# Editing a minibinder against a RidA family protein

Target, a RidA family protein from Pseudomonadota: MTKPQSAPKQVVEVSGLPKPRGVWSVAVTATPGRLVFVSGLLSKDSDGEVVGIGDMAAQMEQVLKNLELAMQSAGGTLDDIVRVDLYTRDISKFAEIHAVRARYFKKDPPASTMVEVSALTDPRCLIELTAIAVLP

Starting binder, 70 residues: SDEELIRAAKLLNVNPEVFIGKDNLSEEEKEEILEMQIDLAEEWNELGKPFYSKEDIEEARRLLEEFKKQ

In silico complex, binder last:
Amino acid sequence: MTKPQSAPKQVVEVSGLPKPRGVWSVAVTATPGRLVFVSGLLSKDSDGEVVGIGDMAAQMEQVLKNLELAMQSAGGTLDDIVRVDLYTRDISKFAEIHAVRARYFKKDPPASTMVEVSALTDPRCLIELTAIAVLP
Amino acid sequence: SDEELIRAAKLLNVNPEVFIGKDNLSEEEKEEILEMQIDLAEEWNELGKPFYSKEDIEEARRLLEEFKKQ
């Protein structure tokens, strides 16, 4: 017995593709609502100082805390996020990055892309995240 | 034990503290995350992007299997 759906986000089961092994979804749908576009977030605190120089896990943690703040300021939570894109300086750190994000995205995780890039705008930053959310 | 996870993570240049600290990852989550890294490392090696030696990858997988038996 399914309640009438008021949540904007649903994970799509895509039977023709492998199921995700981690905390991401192949596809996510949302009912129309208020869109939130979060600019690329870096590991910077409220003073603009880089947190976790040389430390991918610490930087990923700070980026996710910044994402929480951005979502809270927009009137939502991380659960409203339908898509994230991750840009890392070191793809070999996949497990380290994923272990951190797995603590933040438990239920109905966003659709996701992770790629390696040669540079970010601050050379001390190791990872950048963008996000799209839909609020009811 | 945590010793197998720590050694496997180090072989693959993963900070082991992400698995050992006071976090909310289940043992099953830790196993799957590290297994994904091992599988990726093998694929990268086959594609000519060897971030790790074949020996390190094989040892990391052995350590993970020992951890799973506990």

The site centers on the target's helix from F94 to R103, with loop residues I91, S92, K93 and K106 at its ends and a separate loop contributing R21, G22 and W24. The binder meets it with its third helix, part of its second and several loops.

Nothing here is measured in a lab: all structures and outcomes are computed. Each mutant is built from and compared with the best design so far, called the reference.

## D39V, L40N and Y52D

Swapped into the reference, these edits sharply impair predicted binding. In the binder's third helix, D39 forms a salt bridge with target R21 and L40 rests against target F94, while loop residue Y52 hydrogen-bonds to the backbone of target S92. The mutant cannot be placed reliably on the target. Lost charge pairing, lost nonpolar contact and a shorter reach at position 52 could each contribute.

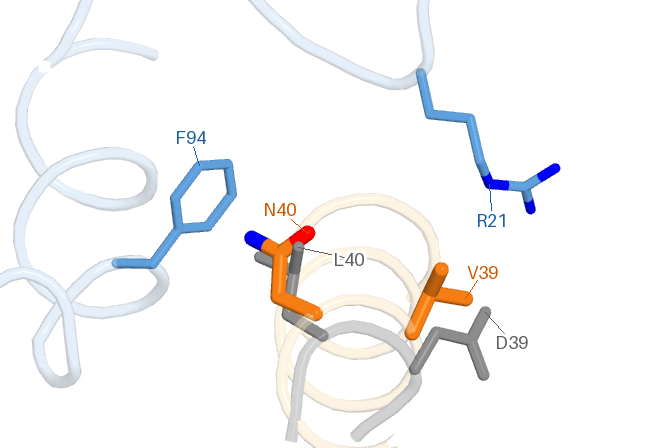
L40N and D39V with target R21 and F94, showing old side chains in gray, new ones in orange and target residues in blue. Each close-up shows one of several predicted models, with close polar atoms joined by dashes; the description keeps to bonds found in a majority of the models.

## N24K and Q37F

This variant is predicted to lose much of its affinity. Binder loop residue N24 only grazes target R103 and K106, whereas Q37, in the third helix, lies against target A95 and hydrogen-bonds to the backbone of S92 and A95. No dependable complex emerges, but phenylalanine cannot make those bonds, and lysine may be repelled by its positive neighbors.

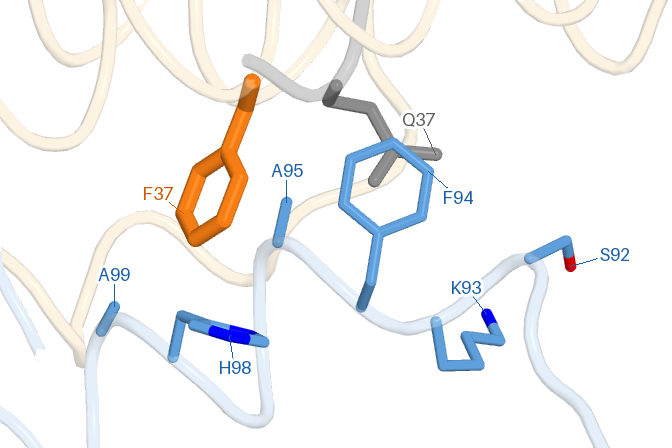
Q37F with target S92, F94, A95 and H98.

## Q37E

Taken on its own, Q37E appears to disfavor binding in the prediction, and its placement is uncertain. Glutamate keeps glutamine's shape but trades the amide's hydrogen-bond donor for a negative charge. That probably suits the backbone of target S92 and A95 poorly, since backbone carbonyls need a donor.

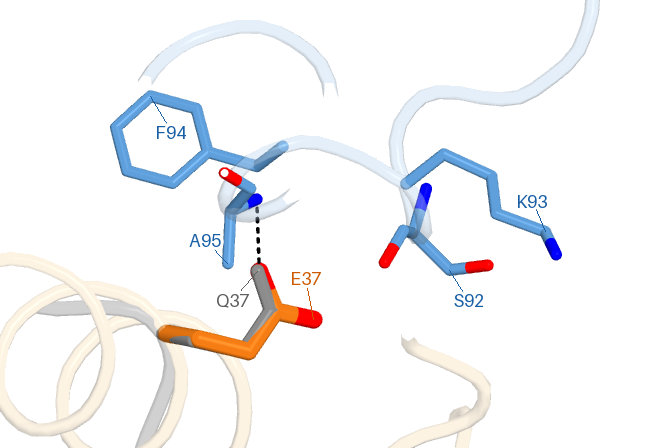
Q37E with target S92, K93, F94 and A95.

## N13Q and D39N

Together, these changes impair modelled binding. Binder loop residue N13 makes a backbone hydrogen bond with target K93, and glutamine lengthens its side chain. D39N removes the charge that pairs with target R21. The lost salt bridge is a plausible cause, but the edits are not separated and the new complex is uncertain.

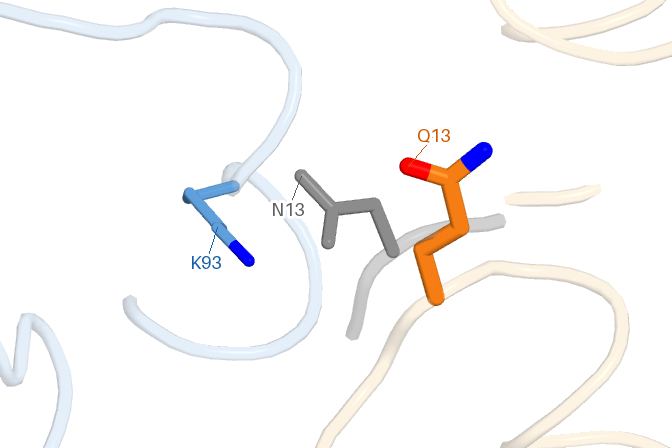
N13Q with target K93.

## L12D and E35M

The L12D/E35M variant is expected to lose affinity by a wide margin, and it finds no convincing position on the target. Binder L12, in the first helix, only brushes target S92, and E35, in the third, is similarly marginal to target R21. Such light contacts do not explain the drop. A charge at position 12 might disturb the binder's own fold.

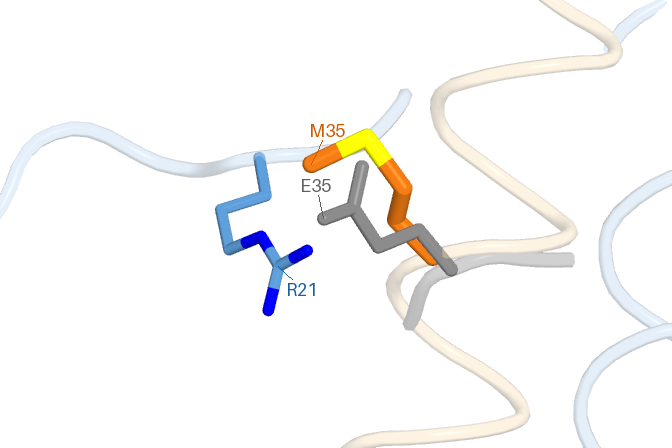
E35M with target R21, with the mutant laid onto the earlier design's pose.

## L12G, D39E and L40S

Taken together, these edits appear to strongly disfavor predicted binding, leaving no trustworthy complex. Binder D39E keeps the charge facing target R21 but changes its reach, and L40S removes most of the nonpolar surface offered to target F94. Glycine at position 12 may also loosen the first helix.

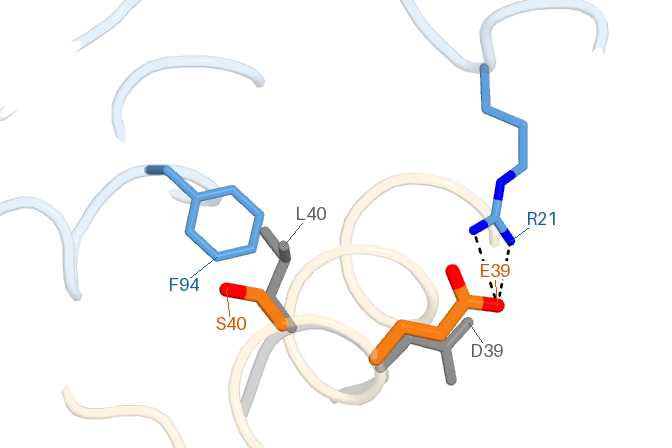
D39E and L40S with target R21 and F94.

## E35Q, Q37N and L40M

Placed in the reference, this trio weakens computed binding. Each edit is conservative: binder position 35 loses its charge near target R21, the amide at 37 shortens, and position 40 stays nonpolar but becomes more flexible beside target F94. The geometry is unresolved, though asparagine may fall short of the target backbone that glutamine reaches.

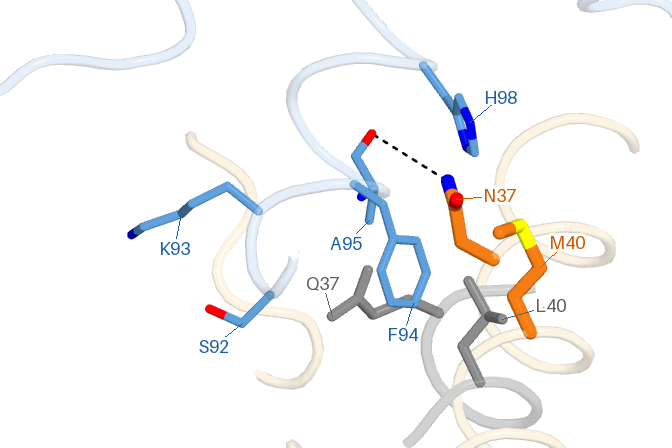
Q37N and L40M with target S92, F94 and A95.

## L12I

The L12I variant is predicted to lose affinity and has no well-defined placement. The slight contact between binder L12 and target S92 offers little explanation. Isoleucine branches closer to the backbone and suits helices less well, so this position may need leucine to support the binder's structure.

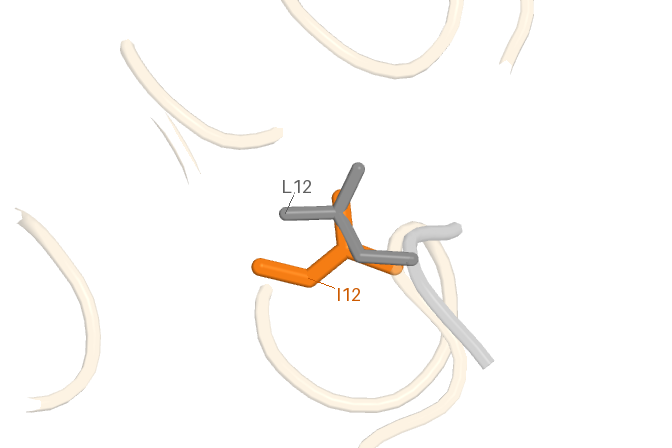
L12I, with no target residue close enough to be drawn.

## N13D and V14L

As a pair, these binder loop edits appear to favor binding in the prediction. D13 retains the backbone hydrogen bond with target K93 and adds a salt bridge to it. V14 lies against target A95 and E96, and the longer leucine also reaches K93. Elsewhere, binder F19 gains contact with target A95, and binder N24 gains a backbone hydrogen bond with target K106. The loop may fit more snugly, though neither edit can take sole credit. Both enter the reference.

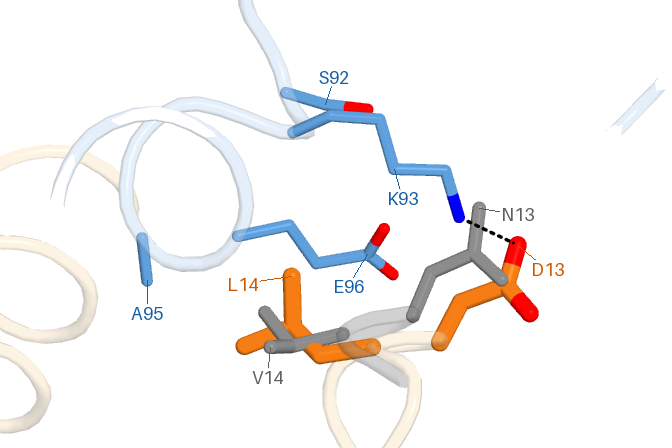
V14L and N13D with target S92, K93, A95 and E96.

## E35D

Introduced into the reference, E35D boosts predicted binding. It keeps the negative charge on the binder's third helix and shortens the side chain. Both versions only skim target R21, so the contacts do not explain the gain. D35 is carried forward.

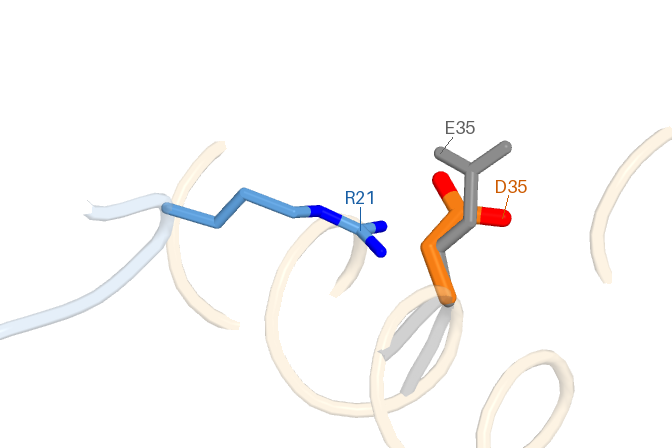
E35D with target R21.

## D13N, N24A and K49R

This variant is expected to gain affinity. Binder position 13 returns to asparagine, giving up the salt bridge with target K93 but keeping the backbone hydrogen bond. Binder A24 likewise preserves the backbone bond with target K106. In another binder loop, K49 scarcely reaches target E116, whereas arginine, with its broad charged tip, forms a salt bridge there.

That bridge may contribute, although it is not tested separately. The design can evidently improve without the charge at position 13. All three edits join the reference.

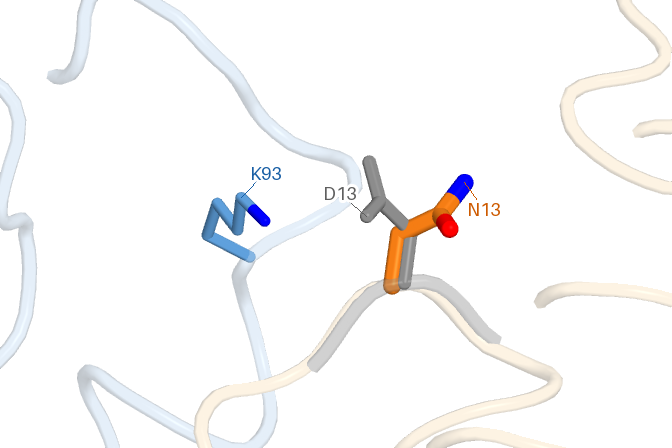
D13N with target K93.

## D23E

By itself, D23E appears to disfavor modelled binding. Binder loop residue D23 rests against target R103 and forms a salt bridge with it. Glutamate holds no lasting contact with the target, and binder L14 also loses touch with target E96. The charge is unchanged, so the extra length probably misplaces it. The reference keeps D23.

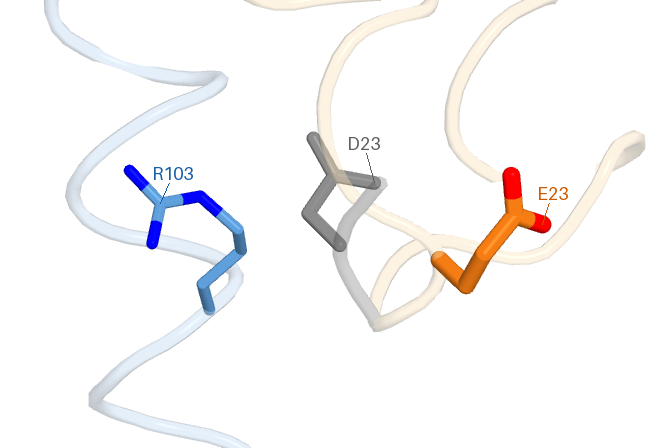
D23E with target R103.

## Q37K and W44F

Swapped in together, these edits severely impair predicted binding and yield no reliable complex. Lysine replaces the binder amide that bonds to the backbone of target S92 and A95, bringing a charge that may be hard to bury. Further along the third helix, phenylalanine offers a smaller ring than W44 for covering target I91 and S92. Either could be costly.

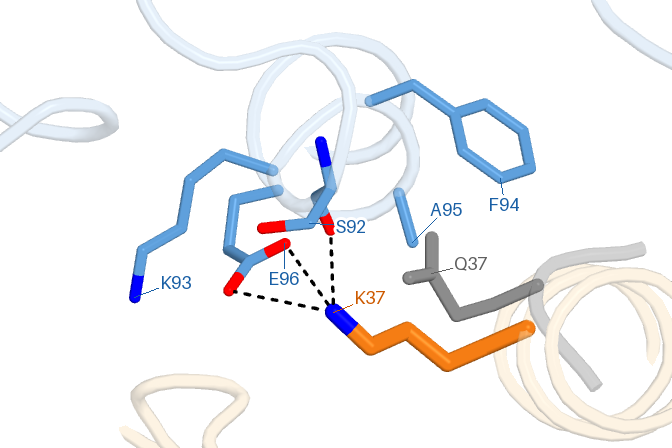
Q37K with target S92, K93, F94 and A95.

## M36R and Y52V

The M36R/Y52V variant is predicted to lose a great deal of affinity. M36, in the binder's third helix, nestles among target R21, G22, W24 and F94. Arginine keeps only F94, perhaps because its charge is unwelcome beside R21. Binder V52 loses tyrosine's hydrogen bond to the backbone of target S92 and makes no stable contact.

Binder N13 and F19 pick up target S92 and A99, respectively. However, binder L25 leaves target R103, and the salt bridges from binder E29 and E32 to target K106 and R21 disappear, suggesting a wider shift.

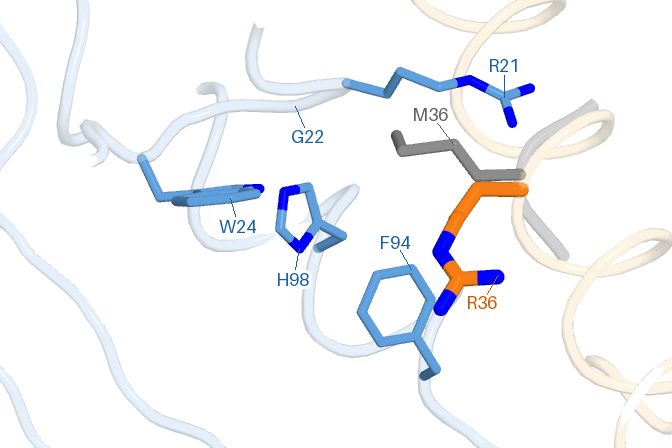
M36R with target R21, G22, W24 and F94.

## N13D and E32Y

In combination, these edits appear to disfavor computed binding. Binder D13 regains its salt bridge with target K93. In the third helix, Y32 lies against target R21 and V23 but cannot keep glutamate's salt bridge with R21.

Binder F19, A24 and I33 gain contacts with target A99, R103 and V23, respectively, while binder D23 stops resting on R103 and M36 leaves R21 and G22. Since D13 is also part of an earlier improvement, E32Y is the likelier cause, though it is not isolated.

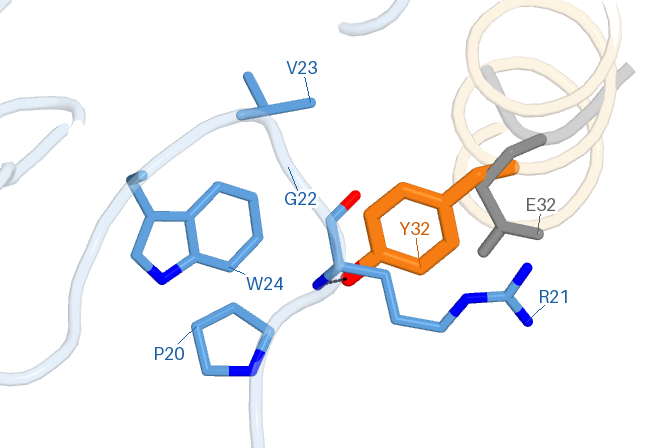
E32Y with target R21, G22 and V23.

## E29Y and L40R

Added to the reference, this pair greatly impairs predicted binding. Binder E29, in the third helix, pairs with target K106, and tyrosine exchanges that salt bridge for contact with target V23 and A102. R40 hardly meets target F94, where leucine sits firmly. Binder L14 also loses target A95 and E96, and binder M36 loses target W24. The new aromatic contacts seem insufficient to offset these losses.

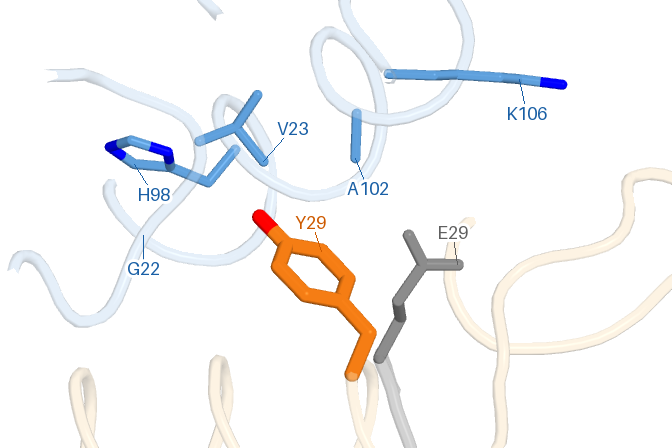
E29Y with target V23, A102 and K106.

## What this target wants from a binder

The best design comes from the D13N/N24A/K49R mutant and differs from the start by V14L, N24A, E35D and K49R. Its predicted binding is far better, and its interface is modelled with confidence.

Final binder: SDEELIRAAKLLNLNPEVFIGKDALSEEEKEEILDMQIDLAEEWNELGRPFYSKEDIEEARRLLEEFKKQ

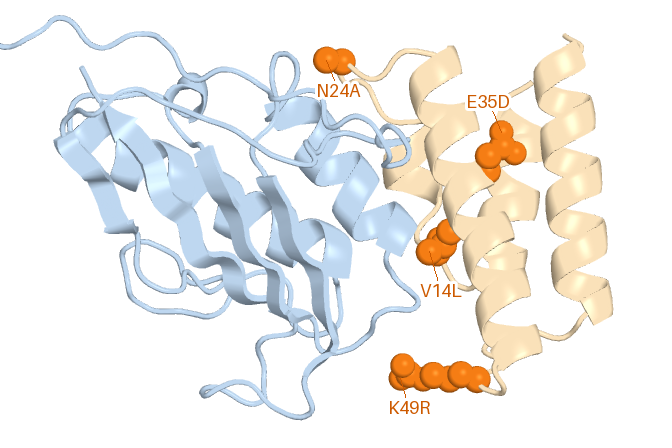
The whole final complex, with the target in pale blue, the binder in pale orange and side chains that differ from the start as orange spheres.

The predictions favor a nonpolar center. Binder L14, V18, F19, L25 and I33 cover the target helix around A95 and A99, M36 and L40 meet F94, and W44 and F51 cover I91 and S92. Within this surface, binder Q37 and Y52 bond to the target backbone, and every mutant replacing either fares worse. Binder N13, N15 and A24 add backbone hydrogen bonds with target K93, E96 and K106.

Around the rim, the predictions favor complementary charges: binder D23 for target R103, E29 for K106, E32 and D39 for R21, and R49 for E116. Length matters too, with aspartate preferred to glutamate at binder positions 23 and 35.

Single edits argue against Q37E, D23E and L12I, showing that even similar side chains can be poor substitutes. With less certainty, combined edits argue against polar or charged residues at binder positions 36 and 40, and against trading the salt bridges at 29 and 32 for aromatic contacts.